User: How can a binder grip a site made mostly of loops, where aromatic rings lie among charged side chains and backbone groups that need hydrogen-bond partners? The target is a peptidase S26 domain-containing protein from Candidatus Woykebacteria, and the binder is a nanobody.

Target: MWFPFSRYKVVGHSMEPTFRDGDPLWVNRLSYLFSSPKLDDIVTIQLQGQRGKVLLKKIKKVTKDSKYFVEGLNKTDSYDSRHFGPIDKNKILGKVIKKY

Starting nanobody: QVKLQESGGGLVQPGESLTLSCAVSVRVSDLNSTGWYRQAPGKQREMVASITDDGDTYYLDSVKGRFTVSRDNTKNTVKLQMNSLKPEDTAIYYCNAVKSEGYGYKHYWGQGTQVTVSS

Predicted starting complex, target first:
């Protein structure tokens, strides 16, 4: 499969007001195959292997041991690293390349 | 459906301690996280402390070393021990739980309990 982009429809309110429930996004699922996630990237993540839900978050901090502290933009309605700590790269599925 | 009920708030002097308690209507171990948020007058609600289903804890930087979150799975309660309280800690404290539901994670909230630290 050589087409790295997929559509992602935003679910929930954790990225409001910038991304609203139902917003269509393009996600590059190969962005991080050969490069590392960076501060301020908007990413899709999955916490519990393939059974976990896909969440949309922003990278707020990269730790010295190459873990990623992620947060939603809607601070009171986001389940994120403030709750579960920084995550490994393998939980990051792709980079949002939204075009407006 | 998860129901949460806080208790233990009150008026205290700087340097004193309080323990907040939250009764949870389901097994606490069945929730992705439980913990505490607070909201001071004129400010946005902020996460203060959380404890995950694995027992890991996370804290707001300004409360690290002073506050301790814990849970009792047999009593289905979550507690926040608040030591060395400061006027800046004055806020309504909300018990919070997060549970995996549908396509996402749902937050549940208690009614809040007032903590006031006199100046």
């Amino acid at each position: 499969m050589w087409f790295p982009f997929s559509r992602y429809k935003v679910v929930g309110h954790s990225m409001e007001p910038t991304f609203r429930d139902g917003d269509p996004l393009w996600v590059n699922r190969l962005s991080y195959l050969f490069s590392s996630p960076k501060l301020d990237d908007i990413v899709t993540i999955q916490l519990q292997g393939q059974r976990g839900k896909v969440l949309l978050k922003k990278i707020k901090k990269v730790t010295k041991d190459s873990k990623y502290f992620v947060e939603g933009l809607n601070k009171t309605d986001s389940y994120d690293s403030r709750h579960f700590g920084p995550i490994d790269k393998n939980k990051i599925l792709g980079k949002v390349i939204k075009k407006y | 459906q998860v129901k949460l009920q806080e208790s233990g708030g009150g008026l205290v002097q700087p340097g004193e301690s309080l323990t907040l308690s939250c009764a949870v209507s389901v097994r606490v171990s069945d929730l992705n996280s439980t913990g505490w948020y607070r909201q001071a007058p004129g400010k946005q609600r902020e996460m203060v402390a959380s404890i995950t289903d694995d027992g890991d804890t996370y804290y707001l930087d300004s409360v690290k070393g002073r506050f301790t979150v814990s849970r009792d799975n047999t009593k289905n309660t979550v507690k926040l021990q608040m030591n060395s309280l400061k006027p800046e800690d004055t806020a309504i404290y909300y018990c919070n739980a997060v549970k995996s539901e549908g396509y996402g994670y749902k937050h549940y909230w208690g009614q809040g309990t007032q903590v006031t630290v006199s100046s």

Model: It has to combine nonpolar contact with well-placed polar groups. Here, binder S33, Y37, S50 and Y58 gather around target H83, while binder N32, V98 and Y105 meet target Y79, and CDR3 hydrogen-bonds to target K53. Numbering is sequential along each chain, with no antibody scheme. Every structure and effect on binding comes from a computer model's assessment of the interface, not from measurement. Each design builds on the template, the best sequence so far.

User: What happens with G to T at position 102 and Y to Q at position 105?

Model: The predicted effect is strongly negative. In the template's CDR3, the G102 backbone bonds to target K53, and Y105 lies against target K53, L55 and Y79. The variant cannot be placed reliably. Losing the broad ring may matter, but the substitutions are not separated.

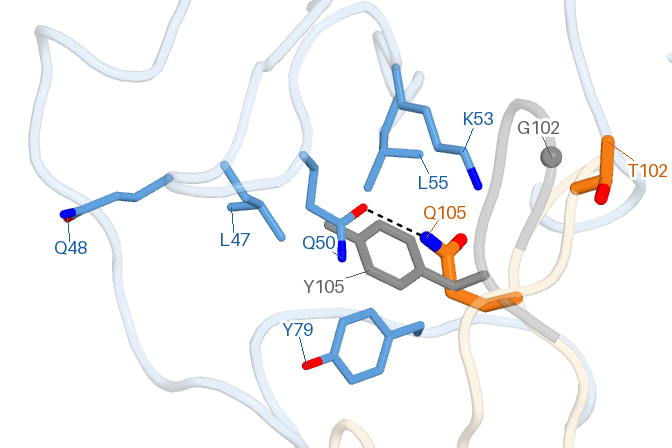
Y to Q at position 105 and G to T at position 102, with old side chains gray, new ones orange, and target residues including K53, L55 and Y79 blue. Each close-up shows one of several predicted models, with close polar atoms joined by dashes; some don't hold up in repeat predictions, and the text doesn't count them.

User: And N to A at position 32 with Y to D at position 103?

Model: This pair has a positive predicted effect and becomes the template. In CDR1, alanine keeps asparagine's contact with target Y79, so the amide seems dispensable. In CDR3, Y103 only grazes target V11 and K53, whereas D103 settles against V11. Binder H107 also gains contact with target S78. Either substitution could be responsible.

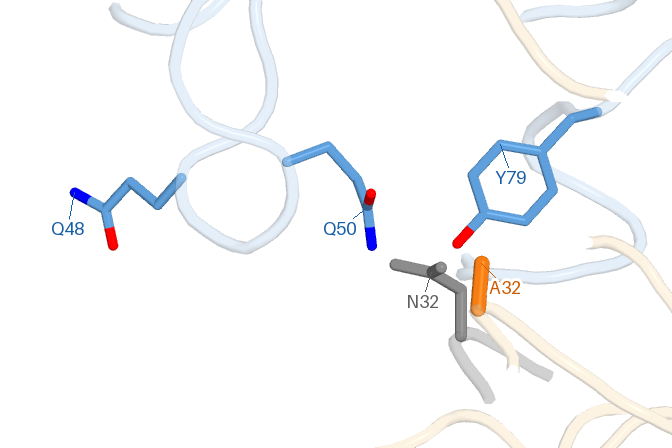
N to A at position 32, beside target Q48, Q50 and Y79.

User: What about S to Q at position 33?

Model: The prediction is sharply negative. This CDR1 serine hydrogen-bonds to target H83, and with glutamine no dependable binding arrangement emerges. The longer side chain probably lacks room.

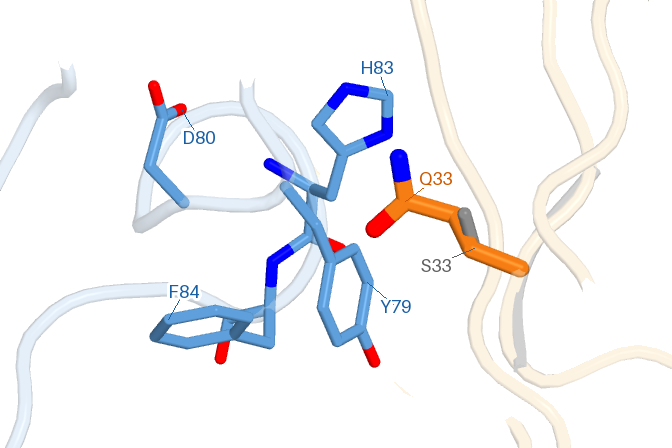
S to Q at position 33, laid onto the earlier design's pose near target Y79, H83 and F84.

User: S to E at position 50?

Model: Its predicted effect is heavily negative. Glutamate at this CDR2 position still touches target H83 but loses serine's bond to that residue's backbone. Binder S33 also loses its bond to the histidine, and binder Y37 its packing there. A larger, charged group seems to unsettle the cluster.

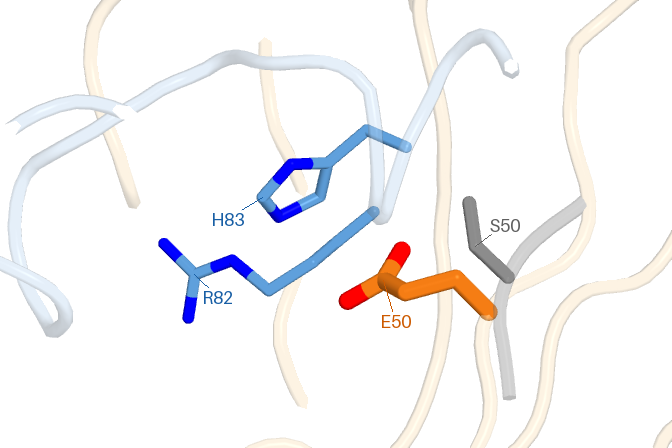
S to E at position 50, with target R82 and H83.

User: How about D to R at position 53 and V to I at position 98?

Model: The predicted effect is positive, and both carry forward. Position 53 in CDR2 has no stable target contact either way. In CDR3, isoleucine's extra carbon reaches target H83 while keeping valine's contact with target Y79. Better filling may help, though the charge reversal could also contribute. The gain comes despite binder S33 and S50 losing bonds to target H83, and binder Y37 losing packing against it.

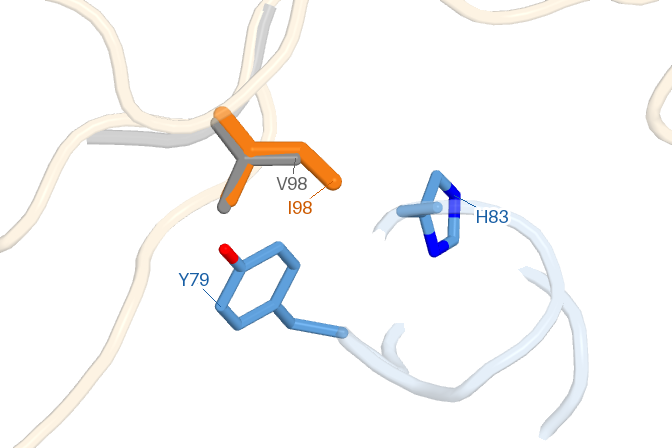
V to I at position 98, next to target Y79 and H83.

User: A to W at position 32, plus I to L at position 98?

Model: A large negative effect is predicted. W32 adds target Q50 to alanine's contact with target Y79, and L98 still meets target Y79 and H83. However, the nanobody shifts: binder S33 and T52 move against target H83, while Y37 loses its bond and S50 and Y58 their packing there. Added bulk or altered branching may force the move.

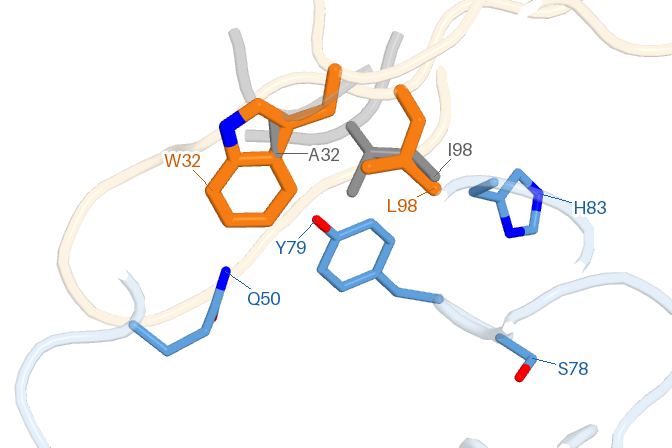
A to W at position 32 and I to L at position 98, near target Q50, Y79 and H83.

User: What does T to S at position 34 do?

Model: The predicted effect is neutral, so the template stays. Neither residue at this CDR1 position steadily engages the target, and the missing methyl group appears unimportant.

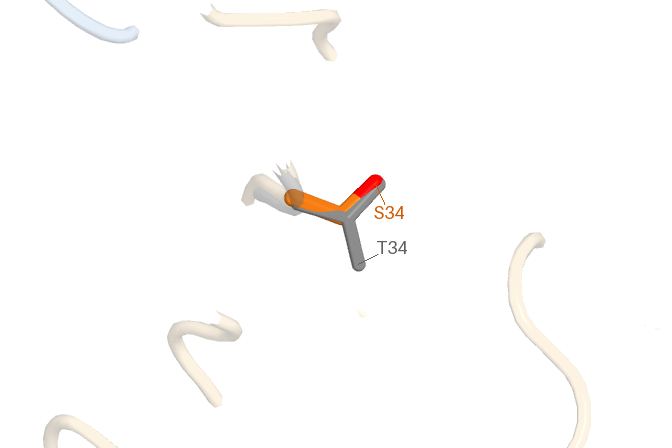
T to S at position 34, with no target residue close enough to draw.

User: And I to L at position 98 with S to G at position 100?

Model: That design is predicted to have a strongly negative effect. Leucine keeps the same target partners, but glycine removes the CDR3 hydroxyl that bonds to target K53. The nanobody repositions, and binder Y58 loses contact with target H83 and its bond to the target F84 backbone. Both leucine designs shift, hinting that branching matters, though neither isolates it.

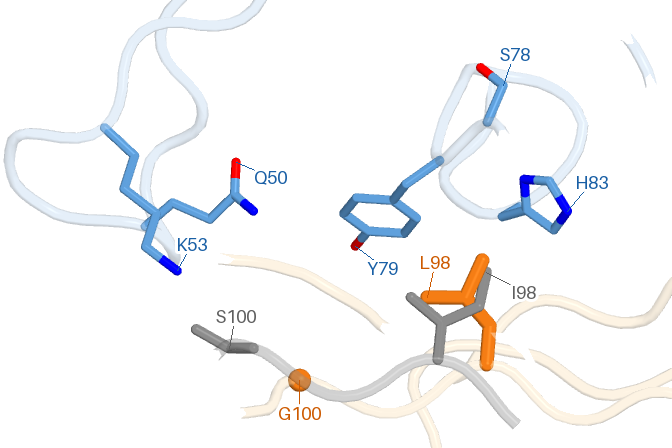
I to L at position 98 and S to G at position 100, with target K53, Y79 and H83.

User: Y to T at position 58 and G to E at position 102?

Model: The prediction is negative. Y58 in CDR2 spans target H83, F84 and G85 and bonds to the F84 backbone. Threonine instead touches target R82 and bonds to the target H83 backbone. E102 loses glycine's backbone bond to target K53, although binder E101 supplies a replacement. The reduced surface at position 58 is a plausible cost.

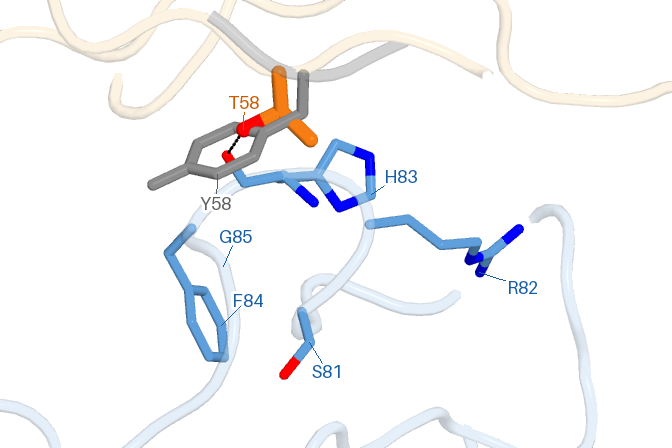
Y to T at position 58, along target S81 through G85.

User: What about G to S at position 102 with Y to E at position 105?

Model: Here too the predicted effect is negative. S102 lets go of target K53. E105 retains only target Y79, giving up tyrosine's contacts with target K53 and L55 and its bond to target Q50. Binder Y58 also loses contacts. A carboxylate seems a poor substitute for the ring, even near a lysine.

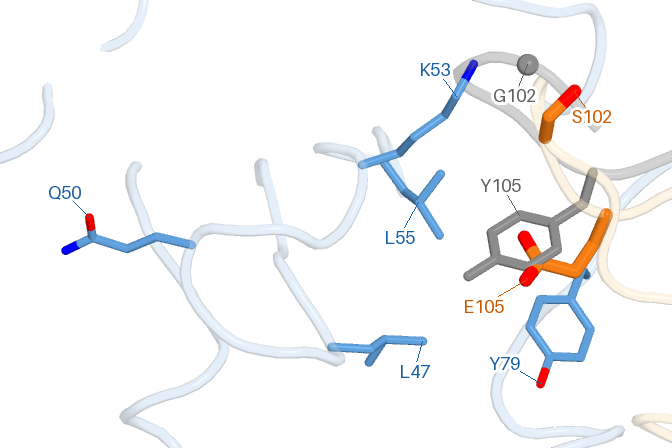
Y to E at position 105 and G to S at position 102, near target Q50, K53, L55 and Y79.

User: T to N at position 52?

Model: A positive effect is predicted, making this the template. Threonine in CDR2 merely brushes target H83 and F84, while asparagine hydrogen-bonds to the H83 backbone, probably because its amide reaches farther. Binder S33 gains contact with target H83 as binder S50 loses it, and binder Y58 picks up target R82 while losing its bond to target F84.

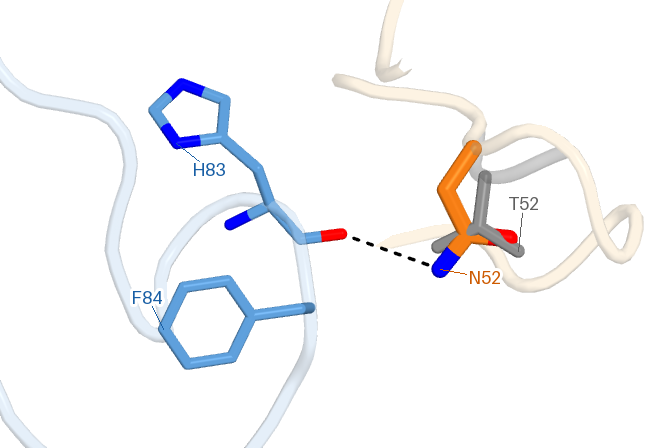
T to N at position 52, beside target H83 and F84.

User: How does S to E at position 33 fare?

Model: The predicted effect is severely negative. Serine sits against target H83, and the glutamate variant has no trustworthy placement. Since uncharged glutamine also fares badly, size is a likelier cause than charge alone.

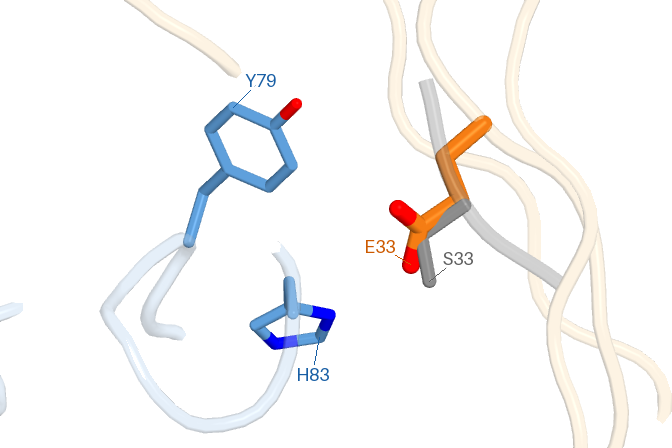
S to E at position 33, with target Y79 and H83.

User: N to H at position 52 together with Y to I at position 58?

Model: Their predicted effect is negative. H52 trades the bond to the target H83 backbone for one to target Y79, and touches target Y79 and F84. I58 keeps target R82 and H83 but no longer reaches F84 and G85. The new contacts apparently fail to repay those losses.

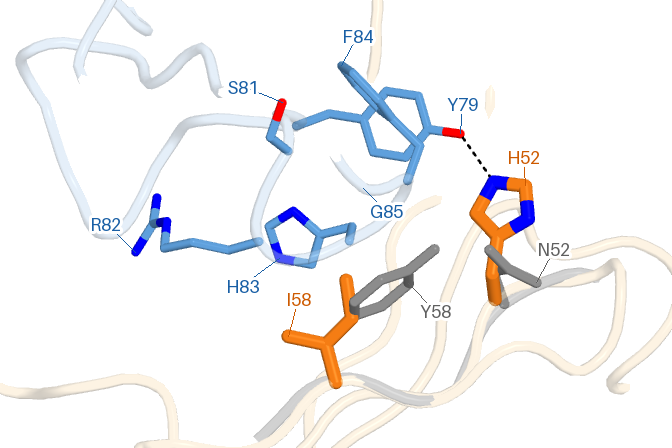
N to H at position 52 and Y to I at position 58, near target Y79, H83 and F84.

User: And G to D at position 102?

Model: It is neutral in the prediction and is not kept. The backbone bond to target K53 passes from binder position 102 to E101, while binder D103 leaves target V11. The loop seems able to compensate.

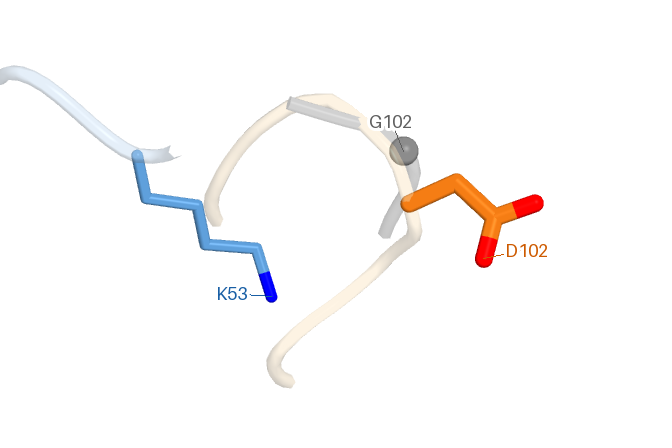
G to D at position 102, beside target K53.

User: S to W at position 50 and Y to H at position 58?

Model: The predicted effect is strongly negative. W50 presses against target H83 in place of serine's bond to the target R82 backbone. H58 bonds to the target H83 backbone but lacks tyrosine's broad coverage. Binder S33 and R45 lose contact with target H83 and T76, respectively. Crowding and lost surface may both contribute.

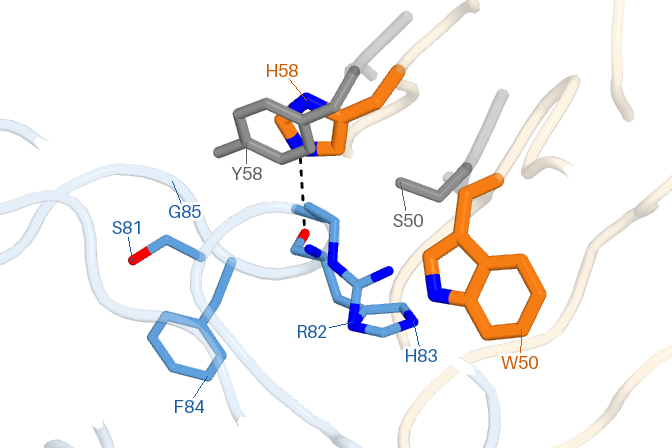
S to W at position 50 and Y to H at position 58, along target S81 through G85.

User: What comes of G to N at position 104?

Model: Essentially no effect is predicted, and the template stands. Glycine in CDR3 skims target V11 and K53, whereas asparagine contacts V11 and bonds to its backbone. Binder D103 loses that same valine, so the changes may cancel.

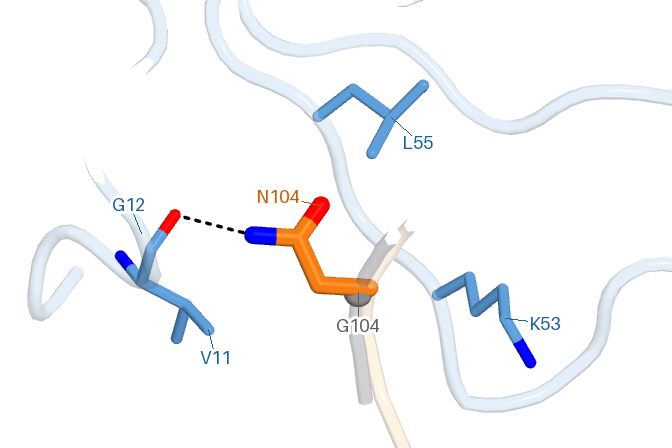
G to N at position 104, near target V11, G12 and K53.

User: T to A at position 57?

Model: The prediction is neutral, so threonine stays. Although next to binder Y58, this CDR2 position makes no lasting target contact with either side chain.

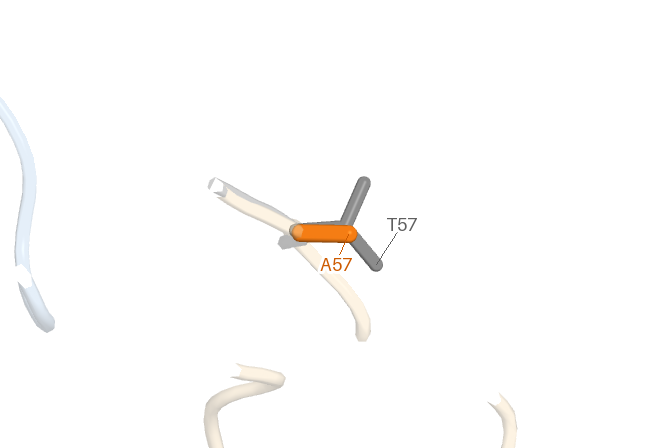
T to A at position 57, with no target residue near enough to show.

User: How about I to L at position 98 with Y to E at position 105?

Model: This combination has a large negative predicted effect. L98 still meets target Y79 and H83, but E105 loses target Q50, K53 and L55, keeping only Y79. Binder S100 loses its bond to target K53, while binder D103 gains a backbone bond there and leaves target V11. Leucine's unchanged partners do not explain any share it has in the decline.

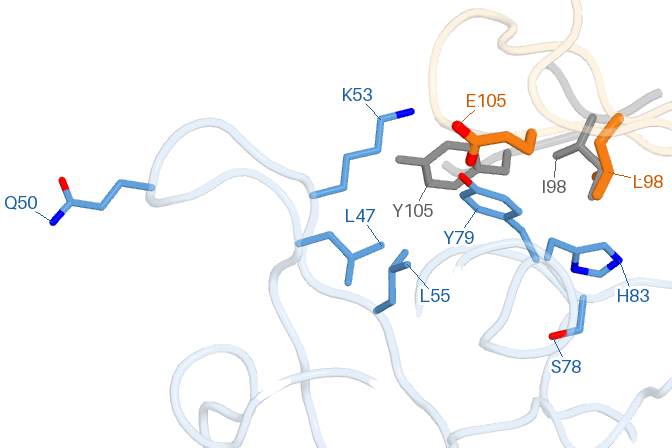
I to L at position 98 and Y to E at position 105, with target K53, L55, Y79 and H83.

User: And Y to Q at position 58 with Y to I at position 105?

Model: The predicted effect is steeply negative. Q58 keeps target R82 and G85 but loses H83 and F84, and I105 holds only target Y79. Bonds from binder N52 to target H83, and from binder S100 and G102 to target K53, also vanish. The rings may help hold their polar neighbours in place.

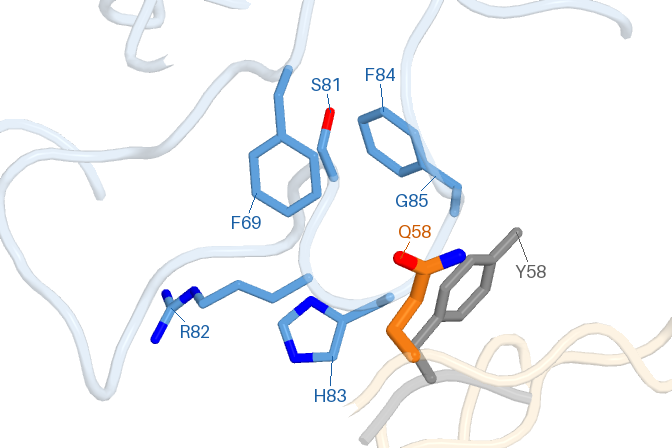
Y to Q at position 58, near target R82, H83, F84 and G85.

User: Which design comes out best, and what does this target want?

Model: The best carries A32, N52, R53, I98 and D103, and its predicted effect relative to the start is strongly positive, with a confidently modelled interface.

Its sequence: QVKLQESGGGLVQPGESLTLSCAVSVRVSDLASTGWYRQAPGKQREMVASINRDGDTYYLDSVKGRFTVSRDNTKNTVKLQMNSLKPEDTAIYYCNAIKSEGDGYKHYWGQGTQVTVSS

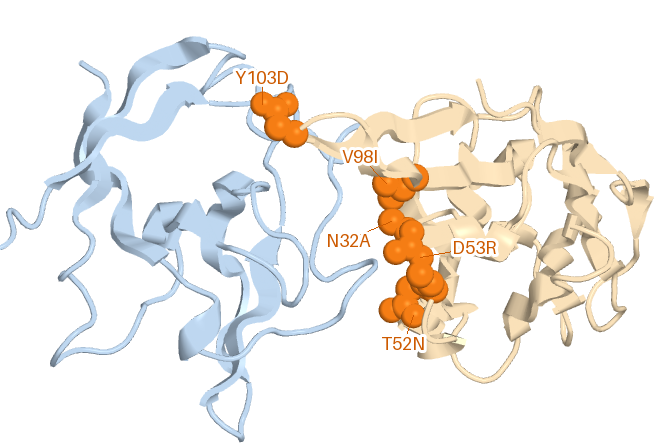
The whole final complex, with the target pale blue, the binder pale orange and side chains that differ from the start as orange spheres.

The predictions favor a binder that encloses target Y79 and H83. They prefer tyrosines at binder positions 58 and 105, one covering target R82 through G85 and the other spanning target Q50, K53, L55 and Y79, with isoleucine at 98 bridging target Y79 and H83. These preferences are inferred from paired substitutions. The clearest single gain is asparagine at 52, whose amide reaches the target backbone. Small serines suit binder positions 33 and 50, while binder Y37 bonds to target H83, and binder S100 and the CDR3 backbone bond to target K53.

The predictions disfavor long or bulky side chains at 33 and 50, and every design with leucine at 98 or a replacement for Y58 or Y105. Binder positions 34, 57, 102 and 104 tolerate the single substitutions tried, with no predicted gain.